The target is the RloB domain-containing protein from Puniceicoccales, and the binder is a 68-residue minibinder.

Target sequence: MSRSNPFNQKTRQIQHTTLIVVEGDTELALVKYLRALCGRNCGTRVSPENAHGGSGDVVLEMAIKLGKDFDARACIYDMDRAPKLKKHIRKAKQLGIHEIKSTPCIEALLLEILGEKVPASTDDCKRAMQRILGEDSLTEIPTFEKYFPKELIERRKSEVPQLDVLMGLINRNSKK
Starting binder sequence: DHRAFFRALIRQFRRLRRDYRKLRRALRNGNYEGYYGMDEGDMEDEKDQYELQLRANRRAIREYLAAQ

Predicted starting complex, target first:
Amino acid sequence: MSRSNPFNQKTRQIQHTTLIVVEGDTELALVKYLRALCGRNCGTRVSPENAHGGSGDVVLEMAIKLGKDFDARACIYDMDRAPKLKKHIRKAKQLGIHEIKSTPCIEALLLEILGEKVPASTDDCKRAMQRILGEDSLTEIPTFEKYFPKELIERRKSEVPQLDVLMGLINRNSKK
Amino acid sequence: DHRAFFRALIRQFRRLRRDYRKLRRALRNGNYEGYYGMDEGDMEDEKDQYELQLRANRRAIREYLAAQ
């Protein structure tokens, strides 16, 4: 029996796939950064889907409609924006879509990770983050690495519930 | 509503296709600038993720059109 290579590693081997729909560029960069921290042995292939400033209803609807092709699905969206989400939230819950809710906004989650005071309003959260970032923008992985180094992320995940949930979606092998 | 969501799907498909094509060129040319922390294997994995996303987007667009 002559086969070309019995140790050939097939790229089509079954991989667990996870869709994470995000509202904008900051959340996209966060997911990509956390995926990079995990490295190659995450136990799932994470596909971040950017809604490009779409509202929470667009994010949820994308997870509902696009997520059929994925083994797991999640969405990251801000809570400051809409009582209009009830119907989509019900549907997402029925489908087992994981929700990473930022109250009031993503900047609040980021401040919580940093151990900073988290203001109640969206505007104050954004101003507080901007003071920390100065001229930098959290739209690229190197900027995330500067302000949210791996050691900080690892220390804070057990203390910040939404980060813990998100890290668990990205790194299926870290549940110990 | 439905029309707004469909327009969002079309925009998203175009963005994904653009980014996918950019990644394919980077892989062909061996230029990893802008792909922080990724080696060639990581970029091949990312290409596969774009292909999954494009497939899902195309299917969702077809389903919307078929429902019209």

None of these binders has been made or tested; the structures are computed, and so are all the effects on binding.

The first mutant puts lysine in place of Ala60. This alanine is in the binder's second helix, where it only grazes the target's Lys65 and Leu66. The change is predicted to impair binding severely, and the starting design remains the incumbent. The model no longer settles on a reliable placement for the binder. A likely reason is charge: the new lysine would arrive beside the target's own Lys65.

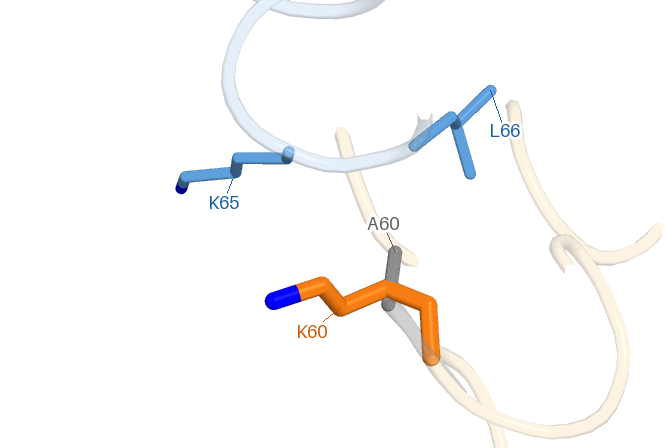
Lysine in place of the binder's Ala60, with the old side chain in gray, the new one in orange and the target's Lys65 and Leu66 in blue. Only one of the repeated predictions is pictured each time, with dashes for its possible hydrogen bonds; the text goes by what most predictions agree on, which may be fewer bonds.

The next mutant has histidine in place of Phe5, in the binder's first helix. The phenylalanine lies against Glu61, Met62 and Lys65 of the target. Here too the predicted loss is large, and the incumbent stays. His5 keeps only the contact with Glu61, and farther away the binder's Asp45 loses its salt bridge with the target's Arg45. Histidine is smaller and more polar than phenylalanine, so it probably makes a poorer greasy contact here.

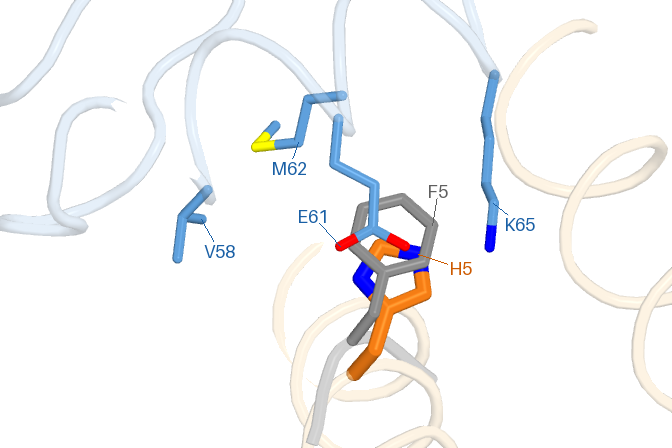
Histidine in place of the binder's Phe5, shown with the target's Val58, Glu61, Met62 and Lys65.

In the third mutant, arginine takes the place of Gln12, also in the first helix. Gln12 hydrogen-bonds to the target's Glu49, His52 and the backbone of Asn50, and touches Met62. The modelled interaction becomes much weaker, so the change is dropped. Arg12 does form a salt bridge with Glu49, but the whole binder shifts, and Gln53 and Asn57 lose hydrogen bonds. One attractive new charge pair probably doesn't repay that disruption.

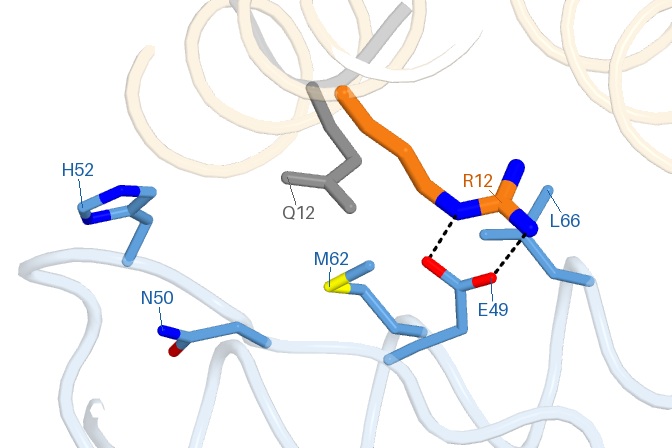
Arginine in place of the binder's Gln12, shown with the target's Glu49, Asn50, His52, Met62 and Leu66.

Position 5 comes up again, now with isoleucine in place of Phe5 and its contacts with Glu61, Met62 and Lys65. Predicted binding is about level with the incumbent, which is kept. Ile5 rests on the target's Val58 and Glu61, while the binder's Leu9 picks up Met62. Unlike histidine, isoleucine is fully nonpolar, which may be why it is tolerated.

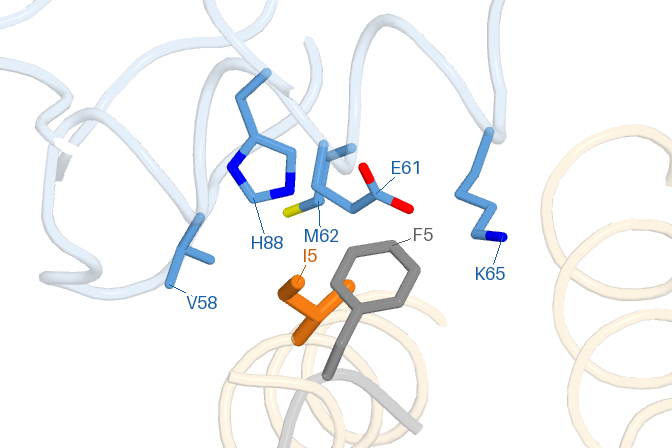
Isoleucine in place of the binder's Phe5, shown with the target's Val58, Glu61, Met62, Lys65 and His88.

Next, histidine replaces Leu52, a second-helix residue whose one contact is with the target's Phe70. This change is predicted to improve binding by a large margin, and the mutant becomes the new incumbent. His52 still touches Phe70, reaches Thr17 and Asp69 as well, and hydrogen-bonds to the target's Arg45 and to the backbone of Asp69. Histidine is both aromatic and polar, which plausibly suits a spot where a ring lies next to hydrogen-bonding groups.

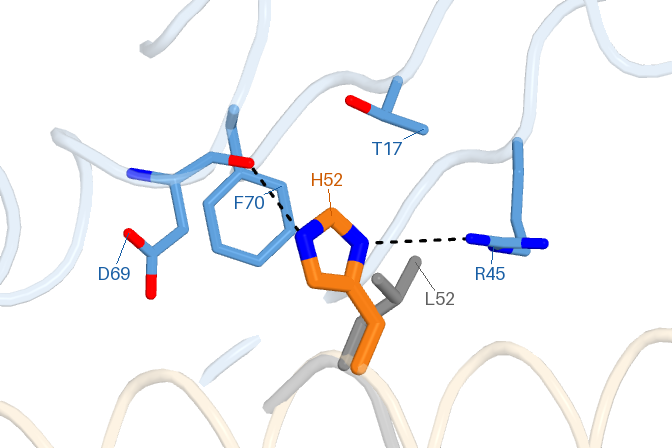
Histidine in place of the binder's Leu52, shown with the target's Thr17, Arg45, Asp69 and Phe70.

On this background, glutamine replaces Leu16 in the first helix. The leucine has only marginal contact with the target's Glu49. The mutant shows a predicted loss, and the incumbent holds. Yet Gln16 gains hydrogen bonds to Glu49 and to the backbone of Pro48, so its own contacts don't explain the result. Leu16 may matter more for packing within the binder than for touching the target.

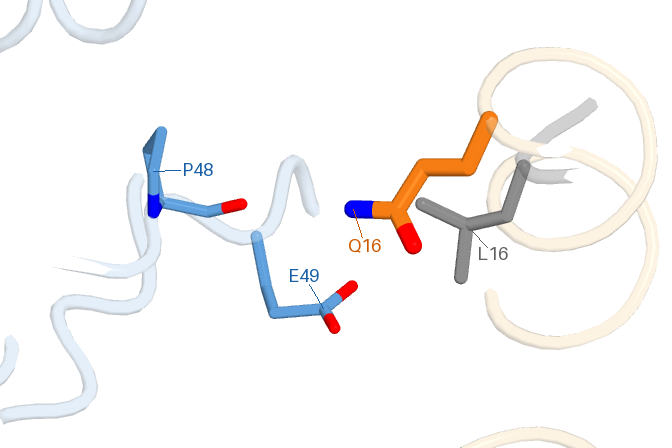
Glutamine in place of the binder's Leu16, shown with the target's Pro48 and Glu49.

Another mutant carries alanine in place of Gly41, at the start of the second helix, where the glycine has no lasting contact with the target. Predicted binding is essentially unchanged, and the incumbent stays. Ala41 makes no lasting contact either, which fits a position that has little direct part in the interface.

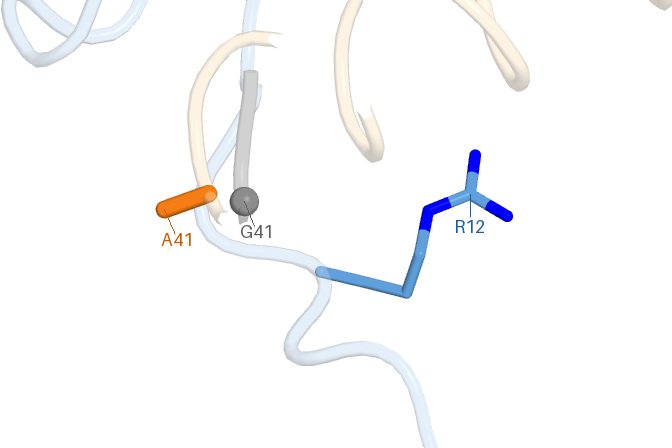
Alanine in place of the binder's Gly41, shown with the target's Arg12.

Serine then replaces Asp48, which sits in the second helix at the fringe of the target's Arg45. The model sees no real difference in binding, and the change isn't carried forward. Ser48 has the same marginal contact. The aspartate's negative charge seems to count for little here, probably because it isn't closely engaged with Arg45.

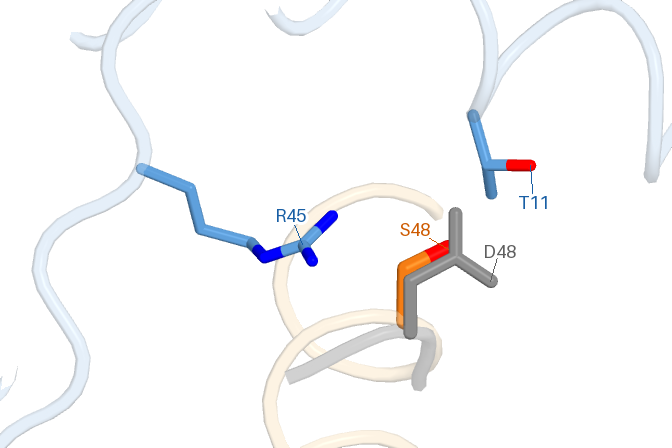
Serine in place of the binder's Asp48, shown with the target's Thr11 and Arg45.

The following mutant has phenylalanine in place of Gln53. From the second helix, Gln53 touches the target's Ser47 and hydrogen-bonds to Glu49 and to the backbone of Pro48. Predicted binding holds steady, with no gain to unseat the incumbent. Phe53 gives up those hydrogen bonds and lies against Glu49, the binder shifts, and Ala8 and Gln12 find new contacts with Ala51 and His52. These may make up for the lost polar ones.

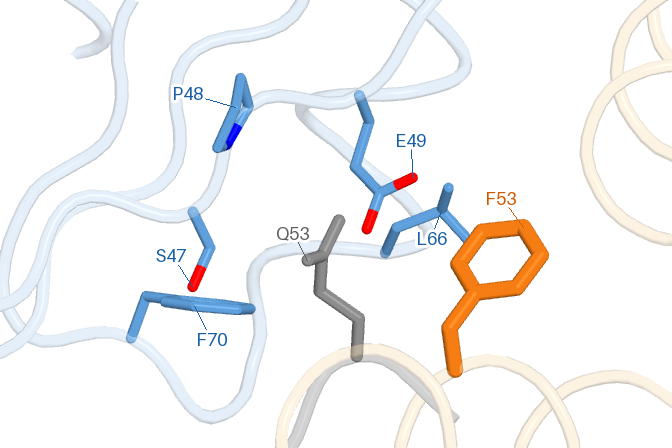
Phenylalanine in place of the binder's Gln53, shown with the target's Ser47, Pro48, Glu49, Leu66 and Phe70.

At position 42 in the second helix, asparagine replaces an aspartate that lies against the target's Arg40. The predicted effect is neutral, and the incumbent is retained. Asn42 stays against Arg40 and adds a hydrogen bond to it. A polar side chain without charge can evidently serve in the model, perhaps because Asp45 and Glu46 still supply negative charge nearby.

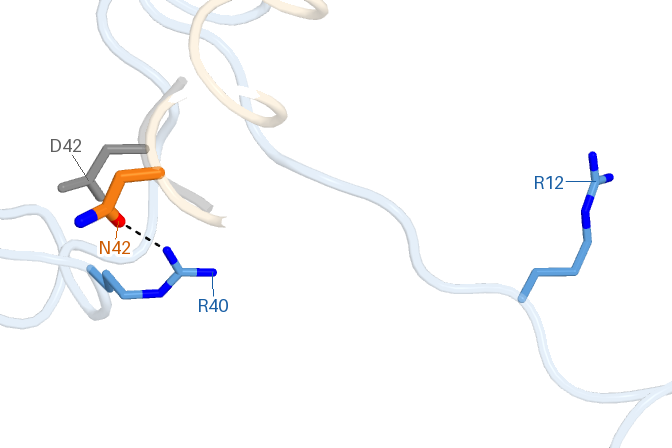
Asparagine in place of the binder's Asp42, shown with the target's Arg12 and Arg40.

Gln12 changes again, this time to phenylalanine. In the incumbent, the glutamine hydrogen-bonds to the target's Glu49 and His52. The modelled interaction is neither stronger nor weaker overall, so the incumbent remains. Phe12 loses the hydrogen bonds but spreads over Leu28, Glu49, Asn50 and His52. Broader contact may offset the missing polar bonds, and since this large ring is accepted, size alone is unlikely to be what counts against arginine here.

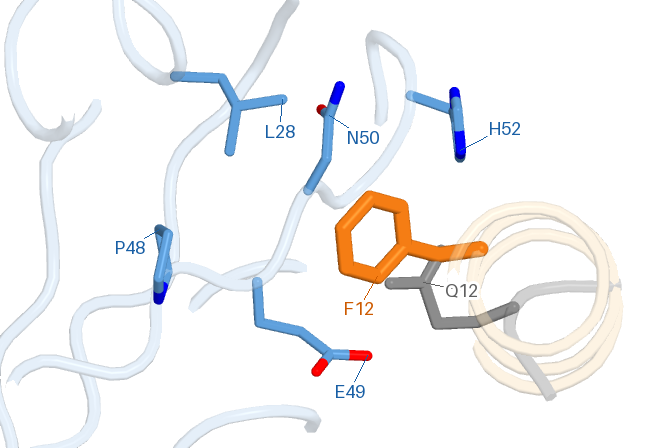
Phenylalanine in place of the binder's Gln12, shown with the target's Leu28, Pro48, Glu49, Asn50 and His52.

Threonine now stands in place of Arg59, late in the second helix. The arginine forms a salt bridge with the target's Asp69 and hydrogen-bonds to the backbone of Lys65, although it also lies near the like-charged Lys68. The change is predicted to impair binding, and it is rejected. Thr59 has no lasting contact with the target, and His52 loses its hydrogen bond to the backbone of Asp69. Threonine is short and uncharged, so it can't replace the salt bridge.

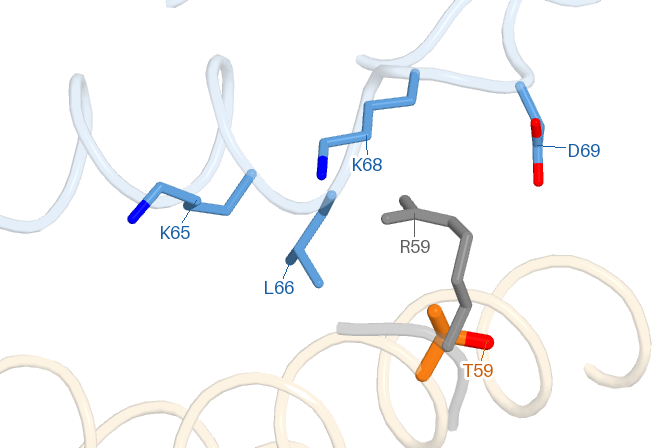
Threonine in place of the binder's Arg59, shown with the target's Lys65, Leu66, Lys68 and Asp69.

Ala60, still only grazing the target's Lys65 and Leu66, is next replaced by valine. This brings a clear predicted gain, and the mutant, which also keeps His52, is the new incumbent. Val60 makes firm contact with both Lys65 and Leu66. The gain comes even though Arg15 and Glu63 each lose a polar contact. A somewhat larger nonpolar side chain probably fills the space better, without the charge that lysine brings.

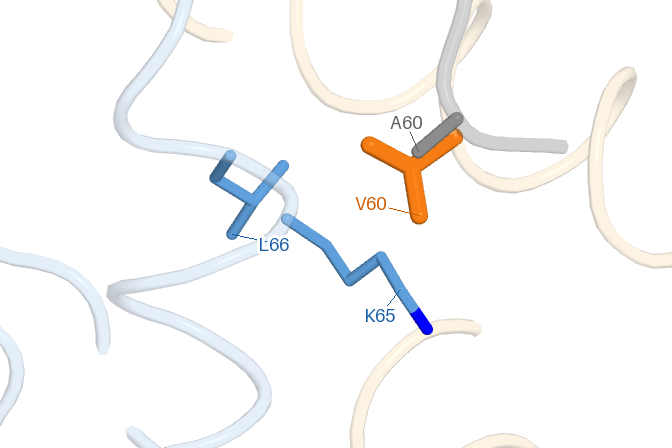
Valine in place of the binder's Ala60, shown with the target's Lys65 and Leu66.

Serine in place of Asp1 alters the binder's first residue, in a loop with no lasting contact with the target. Predicted binding is the same within the model's resolution, and the incumbent stands. Ser1 only brushes the target's Asp57, so the chain end appears to matter little.

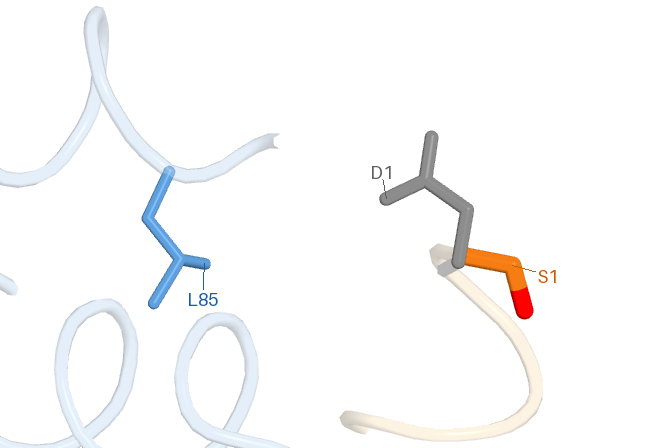
Serine in place of the binder's Asp1, shown with the target's Leu85.

Histidine is then placed at position 53, where Gln53 touches the target's Ser47 and hydrogen-bonds to Glu49 and to the backbone of Pro48. Here there is a predicted loss, and the change is not kept. His53 retains Ser47 and the bond to Glu49 but not the one to Pro48. That loss can't be the whole explanation, because phenylalanine gives up the same bond at no predicted cost. The contacts leave the difference unresolved.

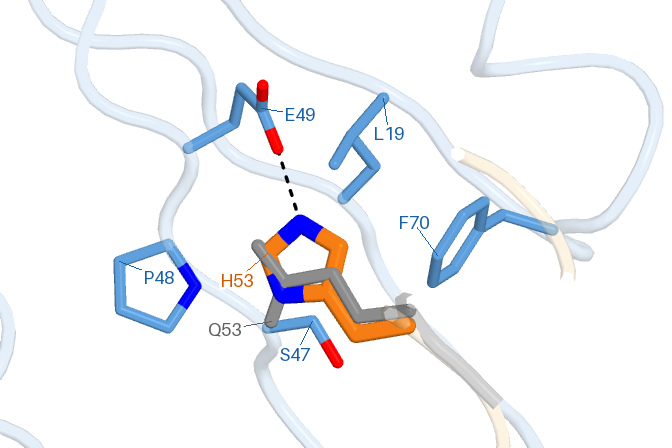
Histidine in place of the binder's Gln53, shown with the target's Leu19, Ser47, Pro48, Glu49 and Phe70.

Tryptophan in place of Phe5 tests a larger ring against the target's Glu61, Met62 and Lys65. It comes out on a par with the incumbent, which is unchanged. Trp5 touches Val58, Glu61 and Lys65. Like isoleucine, it is mostly nonpolar, and that appears to matter more here than exact shape.

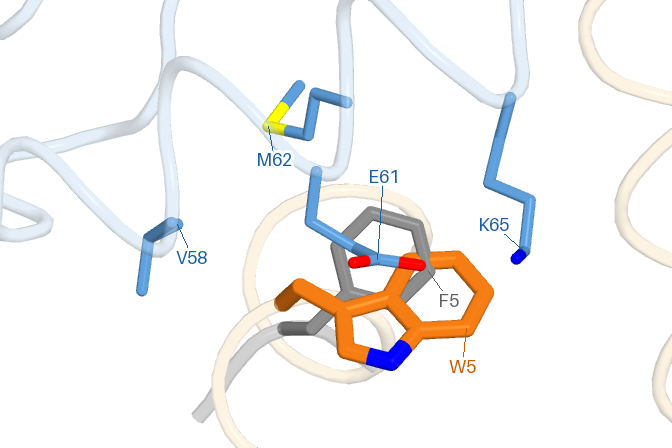
Tryptophan in place of the binder's Phe5, shown with the target's Val58, Glu61, Met62 and Lys65.

Finally, lysine replaces Arg59, which pairs with the target's Asp69 and hydrogen-bonds to the backbone of Lys65. Predicted binding barely moves, and the incumbent is kept. Lys59 loses the backbone bond but preserves the salt bridge with Asp69. Its positive charge is probably what lets it stand in for arginine where threonine can't.

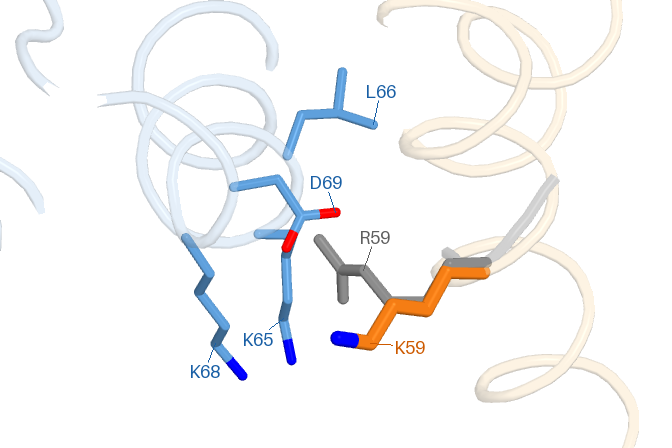
Lysine in place of the binder's Arg59, shown with the target's Lys65, Leu66, Lys68 and Asp69.

The best design overall is therefore the starting binder with histidine at position 52 and valine at position 60, and it is predicted to bind far better than the start.

Final binder sequence: DHRAFFRALIRQFRRLRRDYRKLRRALRNGNYEGYYGMDEGDMEDEKDQYEHQLRANRRVIREYLAAQ

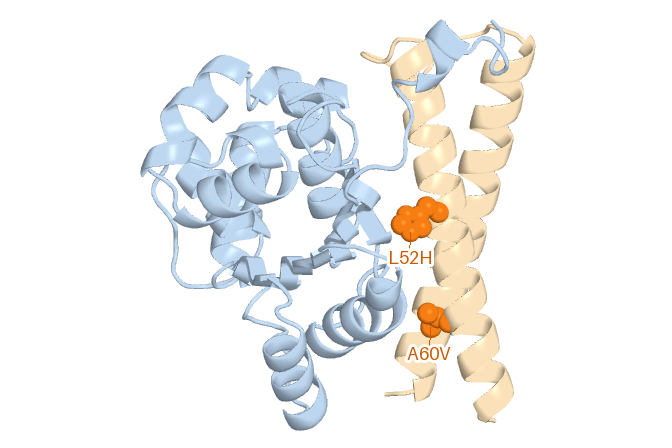
The whole final complex, with the target in pale blue, the binder in pale orange and the side chains that differ from the start as orange spheres.

For this target, the predictions favor a second helix that matches the surface residue by residue. Position 52 favors histidine, which can meet Phe70 and hydrogen-bond around Arg45 and Asp69. Position 60 favors a compact nonpolar side chain against Lys65 and Leu66, and lysine should be avoided there. Position 59 needs a positive charge for Asp69; arginine and lysine both serve, threonine does not. In the first helix, position 5 wants a nonpolar side chain, whether phenylalanine, isoleucine or tryptophan, and not histidine.

Some positions give less tidy lessons. Position 12 accepts glutamine or phenylalanine but not arginine, despite the nearby Glu49. Position 53 accepts glutamine or phenylalanine but not histidine, for reasons that remain unclear. Leu16 is best left alone, although it hardly meets the target.

Asp45 and Glu46 pair with the target's arginines at 35 and 40, so keeping them acidic is sensible, though neither was varied. Asparagine is tolerated at position 42, so not every acid there is essential. Positions 1, 41 and 48 tolerated the single change tried at each. Above all, a new hydrogen bond or salt bridge is no guarantee of a predicted gain: arginine at 12 and glutamine at 16 both made one and still lost ground.